Q: What are the two proteins, and how does the starting design sit?

A: The target is a DNA gyrase/topoisomerase IV subunit A-like protein from Nocardioides aurantiacus, possibly a single domain of it. The binder is a nanobody, numbered sequentially along its chain.

Target: MAMASNDDGEQIWAKQERLTLLDALIAATSRRDEVFAVLSRSEDPERAVSELRQLLSIEEIPARAIVDLQLRRFTSGERQKLADMRAELLSELD

Starting design: EVQLVESGGGLVQAGGSLRLSCVASGILLILDSMAWYRQPPGNERDWVATIGPFSAKYADSVKGRFTVSRDNAKNTLYLQMNSLEPEDTATYYCWDEDNGIWGQGTLVTVSS

This is the structural model for those sequences.
Amino acid sequence: MAMASNDDGEQIWAKQERLTLLDALIAATSRRDEVFAVLSRSEDPERAVSELRQLLSIEEIPARAIVDLQLRRFTSGERQKLADMRAELLSELD
Amino acid sequence: EVQLVESGGGLVQAGGSLRLSCVASGILLILDSMAWYRQPPGNERDWVATIGPFSAKYADSVKGRFTVSRDNAKNTLYLQMNSLEPEDTATYYCWDEDNGIWGQGTLVTVSS
């Protein structure tokens, strides 16, 4: 089986989907001033989702995840955990 | 520490519905592959459904009747169970596939 073998291929695609979401969360927590500015001026969460998609160049599912983030995820320790998770996931994809 | 706590089980008549909840702590639920399993009395634990960041899969026996979902703001996993049958009687467990952690389970009894 090549890279796309049934078992290995499913693991790779699932990890790539997880990486996509993780990158969006890392971007949002890194650009937190911009994210909160969007939230502060948005009339409701749906408009915030739409603006975050443009701000961060991401799709709807990651944008909704950002709107639903607990505020504690923006602390430096929690952001470091996201970075650590990303590094580990990348090593598993190599 | 990672902890999973199920709730919502109970007694329901055949044809009825229940929604199970699994509240997670110590993890960011949306990043993980999460699953529901069930253990009928005197039997092995059987896979019911899995939900990843973007998709869900179901065992053939529950497809069309059960829906797995999550609420990211509440860090909670749900299992909506419709058209319940006596064969659905089991203790239902949530499972975090990435951390290898089980909840303690919630009992569902479907009477005929």
């Amino acid at each position: 089986m090549a890279m796309a073998s049934n078992d290995d291929g499913e693991q790779i695609w699932a990890k790539q989907e997880r990486l996509t979401l993780l990158d969006a969360l890392i971007a949002a927590t890194s650009r937190r001033d911009e994210v909160f500015a969007v939230l502060s001026r948005s009339e409701d969460p749906e408009r915030a989702v739409s603006e975050l998609r443009q701000l961060l160049s991401i799709e709807e599912i990651p944008a909704r995840a950002i709107v639903d983030l607990q505020l504690r995820r923006f602390t430096s320790g929690e952001r470091q955990k996201l970075a650590d998770m990303r590094a580990e996931l990348l090593s598993e994809l190599d | 520490e990672v902890q999973l706590v199920e709730s919502g089980g109970g007694l329901v008549q055949a044809g009825g519905s229940l929604r199970l909840s699994c509240v997670a702590s110590g993890i960011l639920l949306i990043l993980d592959s999460m699953a529901w399993y069930r253990q009928p009395p005197g039997n092995e634990r059987d896979w019911v459904a899995t939900i990843g960041p973007f998709s869900a899969k179901y065992a053939d026996s529950v497809k069309g009747r059960f829906t797995v979902s999550r609420d990211n703001a509440k860090n909670t996993l749900y299992l909506q169970m419709n058209s319940l049958e006596p064969e659905d009687t089991a203790t239902y467990y949530c499972w975090d596939e990435d951390n290898g952690i089980w909840g303690q389970g919630t009992l569902v009894t479907v009477s005929s």

All structures are computed, and each effect comes from comparing predictions, with nothing measured. The binder's CDR1 lays Ile30 and Leu31 against target Leu21, and Leu28 against Leu69 and Arg73. From CDR2, Phe54 rests on Glu17, Leu21 and Ile61. Binder Asp32 and Asp98 form salt bridges with target Arg18. This is the first template, the best design so far, to which mutations are added.

Q: Does Lys57Thr gain or lose affinity for the target?

A: It loses predicted affinity and has no reliable pose. This CDR2 lysine makes no stable contact in the template, so contacts don't explain the loss. Lys57 stays.

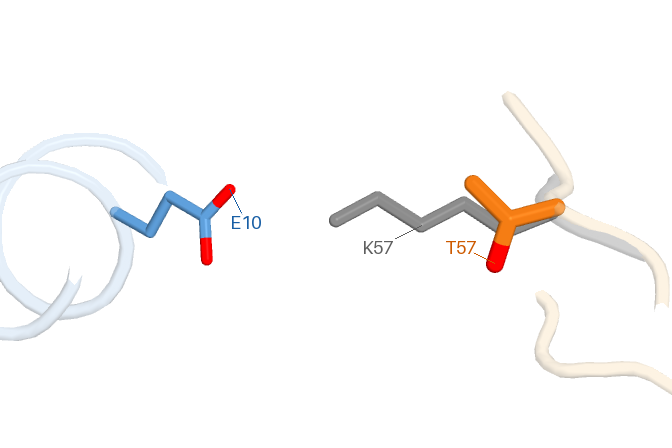
Lys57Thr overlaid on the template's pose near Glu10, with the old side chain gray, the new one orange and target residues blue. Each close-up shows one of several predicted models, with close polar atoms joined by dashes; the text follows the consensus of the predictions, so the two can differ.

Q: Does Leu28Val affect binding?

A: It doesn't appear to in the prediction. The shorter CDR1 side chain keeps target Arg73 and lets go of Leu69, suggesting that the latter contact adds little. The template is unchanged.

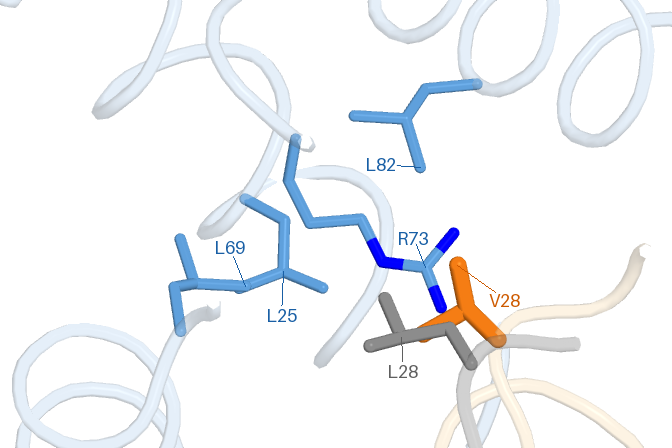
Leu28Val with target Leu25, Leu69, Arg73 and Leu82.

Q: Does Phe54Tyr leave binding better or worse than the template's?

A: Neither; predicted binding is about equal. The pose shifts, and the ring stays on target Glu17 and Ile61 but leaves Leu21. The added hydroxyl seems tolerated without benefit, and Phe54 remains.

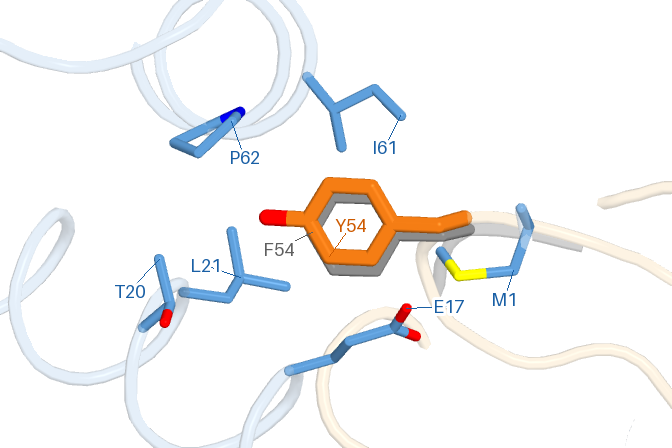
Phe54Tyr with target Glu17, Thr20, Leu21, Ile61 and Pro62.

Q: In what direction, if any, would Ser33Thr + Asp98Asn move binding?

A: Sharply upward, as modelled. In CDR1, Ser33 has no lasting contact, whereas threonine hydrogen-bonds to target Glu10 and touches Ala14. In CDR3, Asn98 trades the Arg18 salt bridge for a hydrogen bond to Glu10, while still lying against Arg18. Binder Glu97 also bonds to Glu10's backbone, and Asp32 loses its salt bridge. The new network around Glu10 probably outweighs the lost charge pairs. This design becomes the template.

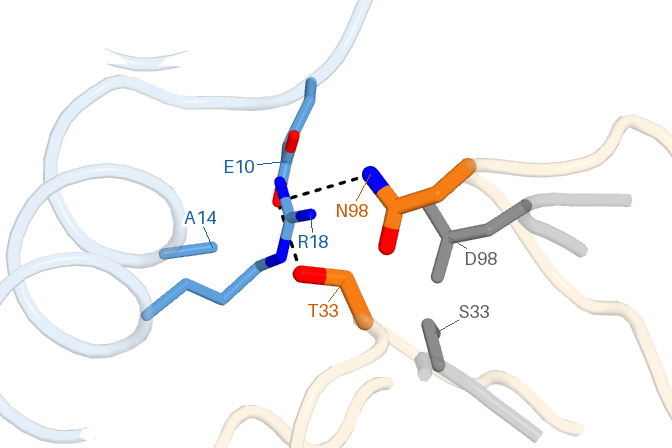
Ser33Thr + Asp98Asn with target Glu10, Ala14 and Arg18.

Q: Does Asn98Asp gain or lose affinity?

A: It loses a great deal of predicted affinity. Both Arg18 salt bridges return, but binder positions 33 and 98 lose their bonds to Glu10, and Asp98 sits near the like charge of target Glu92. An amide can donate a hydrogen bond to glutamate, while a carboxylate repels it. Thr33 alone is evidently not enough, and Asn98 stays.

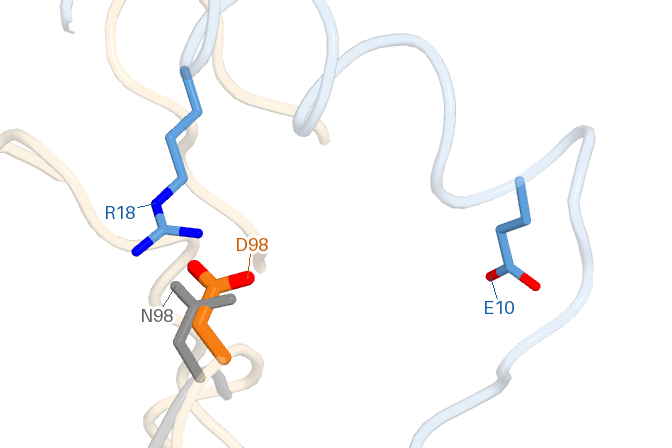
Asn98Asp with target Glu10 and Arg18.

Q: Does Leu31Tyr + Glu97Lys affect binding?

A: Not noticeably, by prediction. Tyr31 keeps the backbone bond to target Arg18 and the contacts with Leu25 and Met85, exchanging Leu21 and Leu22 for Leu82. Lys97 gives up the bond to Glu10's backbone and only grazes that loop. Both may be harmless, or their effects may cancel. Neither is kept.

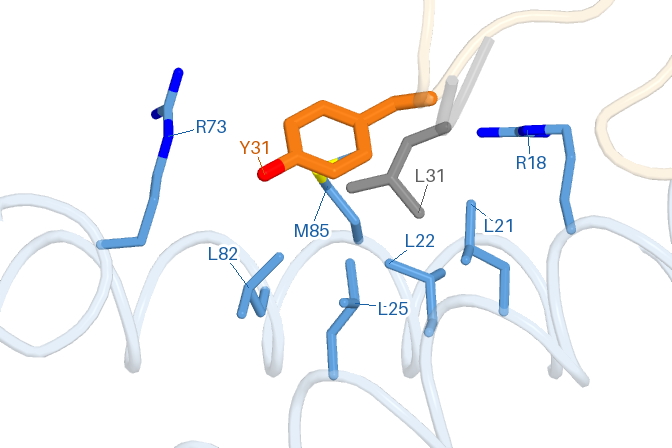
Leu31Tyr with target Arg18, Leu21, Leu22, Leu25, Leu82 and Met85.

Q: Is binding better or worse with Pro53Arg + Lys57Pro?

A: Much worse in the prediction, with no dependable pose. In the template, Pro53 nestles against target Glu17, Arg18 and Leu21, and Lys57 now lies on Trp13. Arginine might crowd the helix and repel Arg18, while proline might distort the binder's backbone. The two can't be separated, and both are dropped.

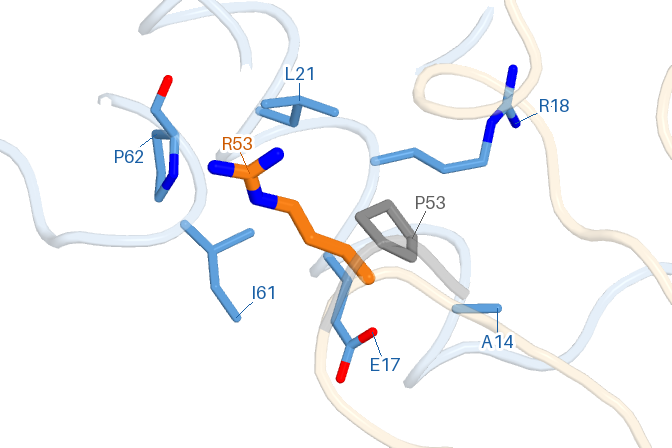
Pro53Arg overlaid on the template's pose near target Glu17, Arg18 and Leu21.

Q: Which way, if any, would Thr33Asn + Phe54Arg move binding?

A: Steeply downward, as computed. Asn33 loses target Glu10 and only brushes Ala14. Arg54 gains a salt bridge to Glu17 but loses the ring's contacts with Thr20 and Pro62. The pose shifts, separating binder Leu31 from Met85 and binder Thr50 from Trp13. One charge pair apparently can't repay all that, so the template stands.

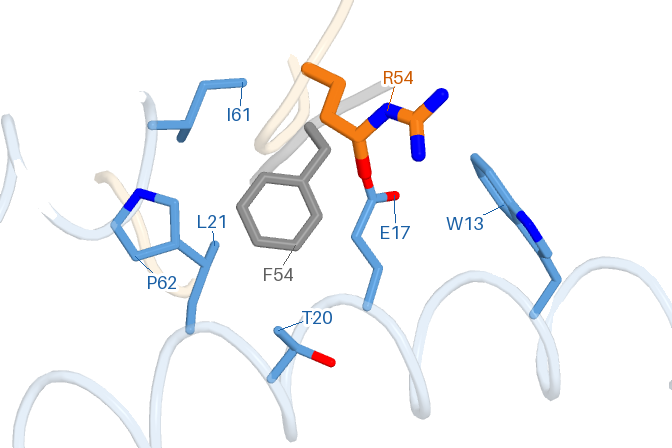
Phe54Arg with target Glu17, Thr20, Ile61 and Pro62.

Q: Does Gly52Asp gain or lose affinity?

A: Predicted affinity falls heavily, and no trustworthy pose emerges. This CDR2 glycine sits just off target Trp13 and Glu17, so aspartate would probably force a negative charge into a tight space beside another. Gly52 is retained.

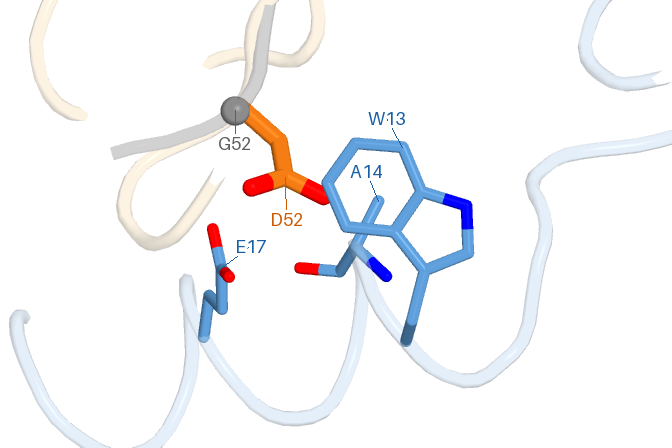
Gly52Asp overlaid on the template's pose near target Trp13, Ala14 and Glu17.

Q: Does Ile30Thr + Glu97Lys affect binding?

A: It seems to: predicted binding weakens greatly, and the pose is uncertain. In the template, Ile30 touches target Leu21 and Glu97 holds Glu10's backbone. Since Lys97 is tolerated alongside Tyr31, suspicion falls on putting polar threonine against a leucine, though that isn't tested alone. Neither mutation carries forward.

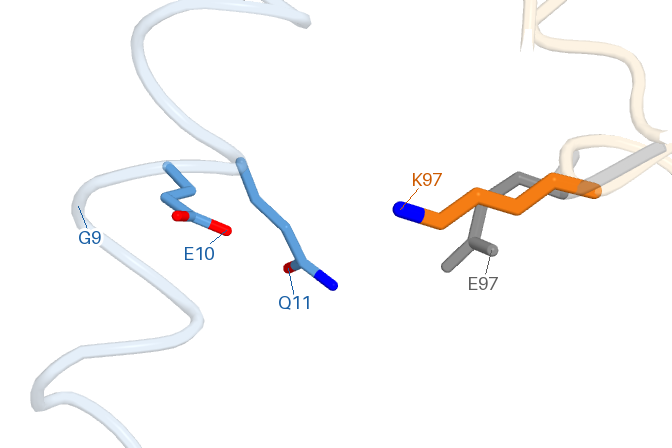
Glu97Lys with target Gly9, Glu10 and Gln11.

Q: Does Leu28Glu leave binding better or worse?

A: Better, according to the prediction. Leucine merely leans on target Arg73, whereas glutamate forms salt bridges with both Arg72 and Arg73. Matching this basic patch likely explains the gain, despite binder Ser55 slipping off Trp13. This is the new template.

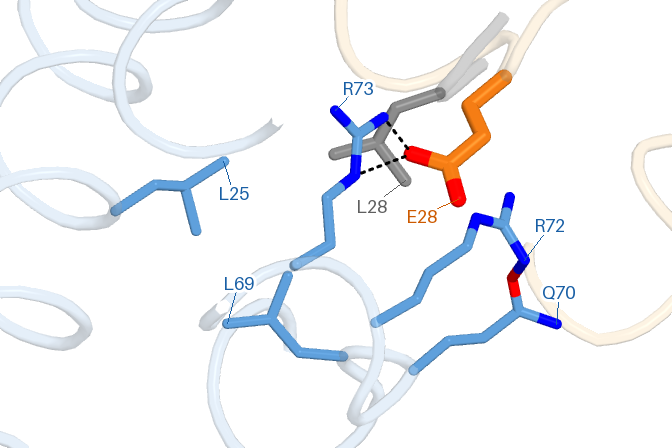
Leu28Glu with target Leu69, Arg72 and Arg73.

Q: In what direction, if any, would Pro53Arg + Trp95Arg move binding?

A: Far downward in the prediction, leaving no credible pose. The mutations replace Pro53, against target Glu17, Arg18 and Leu21, and CDR3's Trp95, against Asn6. Both designs with Arg53 fare badly, which suggests a poor fit there, but each carries a second mutation. The template holds.

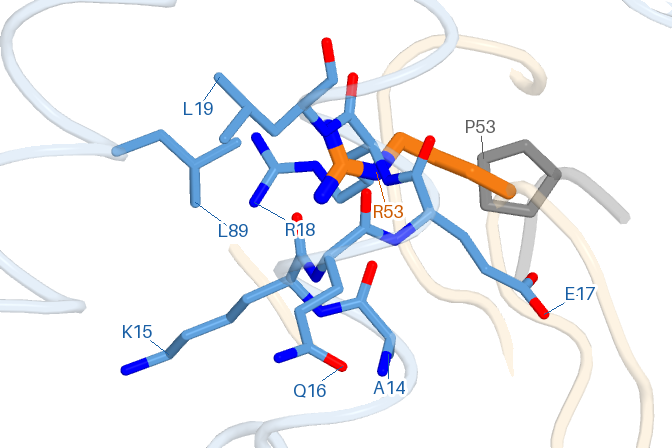
Pro53Arg overlaid on the template's pose near target Ala14, Glu17 and Arg18.

Q: Does Thr33Asp + Glu97Tyr gain or lose affinity?

A: It suffers a large predicted loss. Asp33 pairs with target Arg18 in place of Glu10, and Tyr97 leaves Glu10 for Gln11. Binder Asn98 loses its Glu10 bond too, and Leu31 comes off Leu21. Again an Arg18 salt bridge seems a poor exchange for the Glu10 network. Both mutations are discarded.

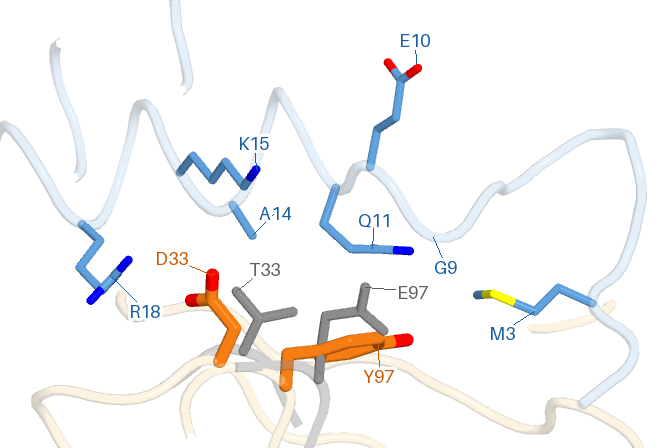
Thr33Asp + Glu97Tyr with target Glu10, Gln11, Ala14 and Arg18.

Q: Does Thr33Pro + Ser55Met affect binding?

A: It seems to: modelled binding is far weaker. Pro33 touches target Ala14 and Arg18 but can't donate a hydrogen bond, and positions 33, 97 and 98 all lose their bonds to Glu10, while Asp32 regains Arg18. In CDR2, Met55 reaches Trp13 but lacks serine's side-chain bond to Glu17. Either mutation could be responsible, and neither is adopted.

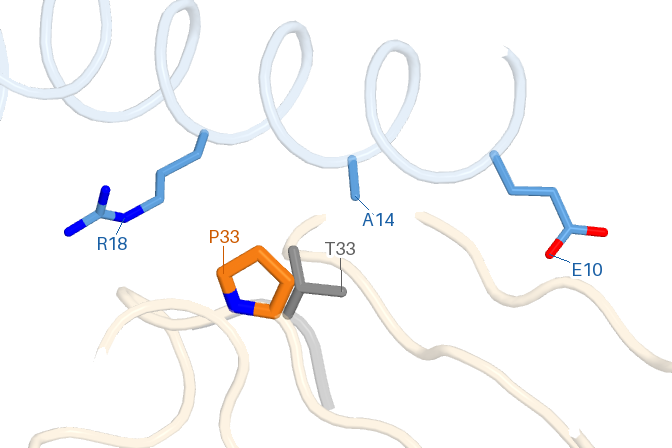
Thr33Pro with target Glu10, Ala14 and Arg18.

Q: Is binding better or worse with Glu28Leu + Ser55Thr?

A: Neither; the predictions are about level. Leu28 gives up the salt bridges to target Arg72 and Arg73. Thr55 keeps both of serine's bonds to Glu17 and adds contact with Trp13. Given the earlier benefit of Glu28, threonine may be offsetting its loss. The template stays.

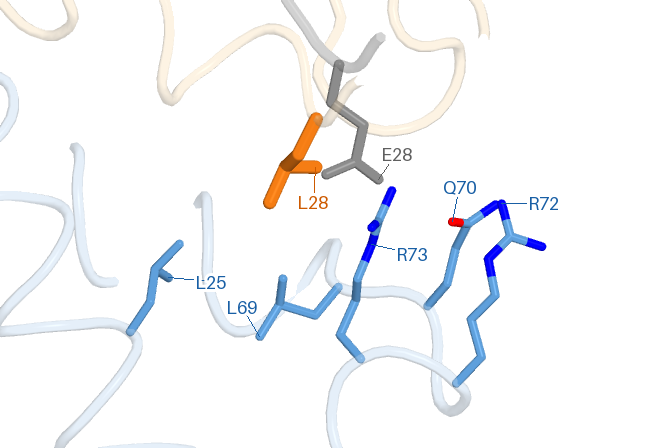
Glu28Leu with target Leu69, Arg72 and Arg73.

Q: Which way, if any, would Ile30Val + Asp32Ser move binding?

A: Predicted binding stays put. Val30 rests on target Leu21, which Ile30 only skims in this template, and position 32 hardly reaches Arg18 with either residue. Asp32's charge now looks dispensable, and a smaller hydrophobic residue seems adequate at 30. Nothing is carried forward.

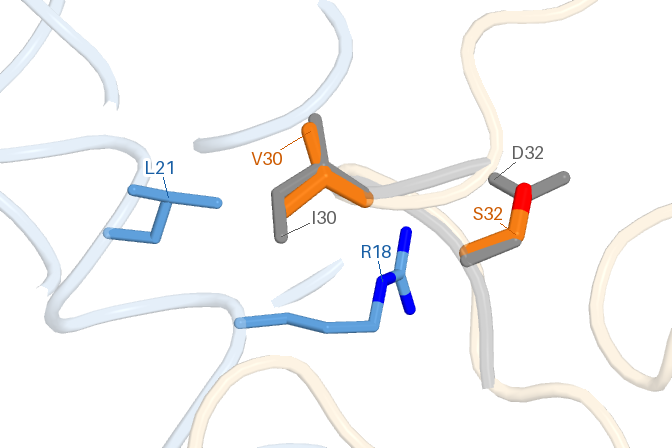
Ile30Val + Asp32Ser with target Arg18 and Leu21.

Q: Does Pro53Val + Ser55Thr gain or lose affinity?

A: It gains predicted affinity. Val53 keeps proline's contacts with target Glu17, Arg18 and Leu21 and adds a backbone hydrogen bond to Glu17, plausibly through the NH that proline lacks. Thr55 again keeps its Glu17 bonds and meets Trp13, while binder Phe54 loses Leu21. Neither mutation is tested alone, so the credit goes to the pair, which enters the template.

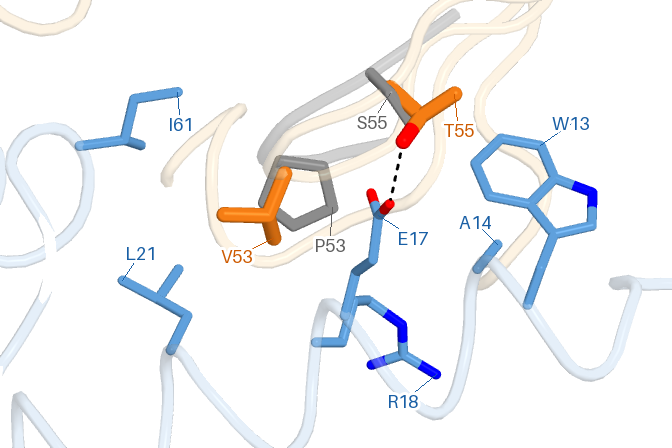
Pro53Val + Ser55Thr with target Trp13, Glu17, Arg18 and Leu21.

Q: Does Gly52Ala + Gly100Lys affect binding?

A: It doesn't appear to, as modelled. Ala52 fits against target Trp13, Ala14 and Glu17, closer than glycine comes. Lys100 in CDR3 bonds to Asp8's backbone, where glycine has no stable contact. The extra contacts bring no evident gain, and the template is unchanged.

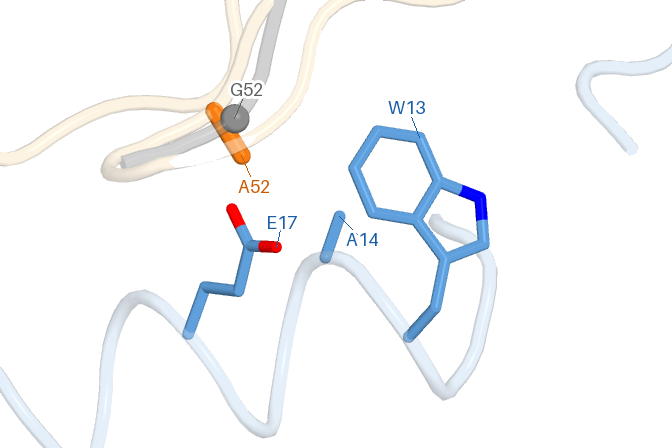
Gly52Ala with target Trp13, Ala14 and Glu17.

Q: Which design is best overall?

A: The one carrying Leu28Glu + Ser33Thr + Pro53Val + Ser55Thr + Asp98Asn. It is predicted to bind far better than the start, with a confidently modelled interface.

Final design: EVQLVESGGGLVQAGGSLRLSCVASGIELILDTMAWYRQPPGNERDWVATIGVFTAKYADSVKGRFTVSRDNAKNTLYLQMNSLEPEDTATYYCWDENNGIWGQGTLVTVSS

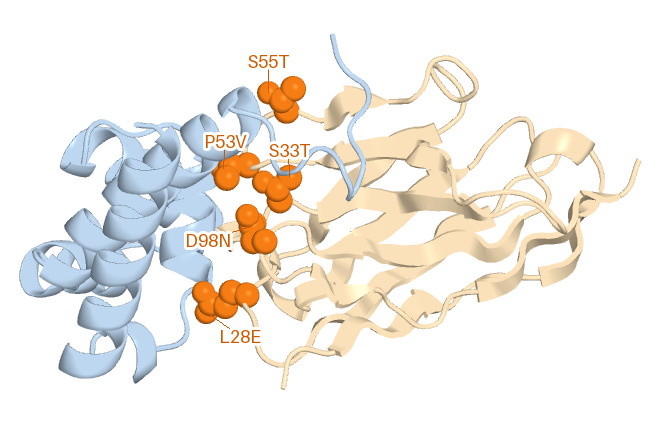
The whole final complex, with the target pale blue, the binder pale orange and side chains that differ from the start as orange spheres.

Q: What does this target want from a binder?

A: The predictions favor neutral hydrogen-bond donors facing target Glu10: Asn98, the best-supported choice, together with Thr33. Along the neighboring helix, they favor CDR2 bonds to Glu17 from the backbone of Val53, Phe54 and Thr55 and from Thr55's hydroxyl. Binder Thr50, Thr55 and Lys57 cover Trp13.

They also favor hydrophobic residues at binder positions 30, 31 and 53 around target Leu21, an aromatic ring at 54 against Ile61, and glutamate at 28 facing Arg73. Position 52 appears to need something small, glycine or alanine.

They disfavor aspartate at 52 or 98, threonine at 57 and, less certainly, arginine at 53 or 54 and a polar residue at 30. Salt bridges to Arg18 look worth avoiding when they come at the expense of the hydrogen bonds to Glu10.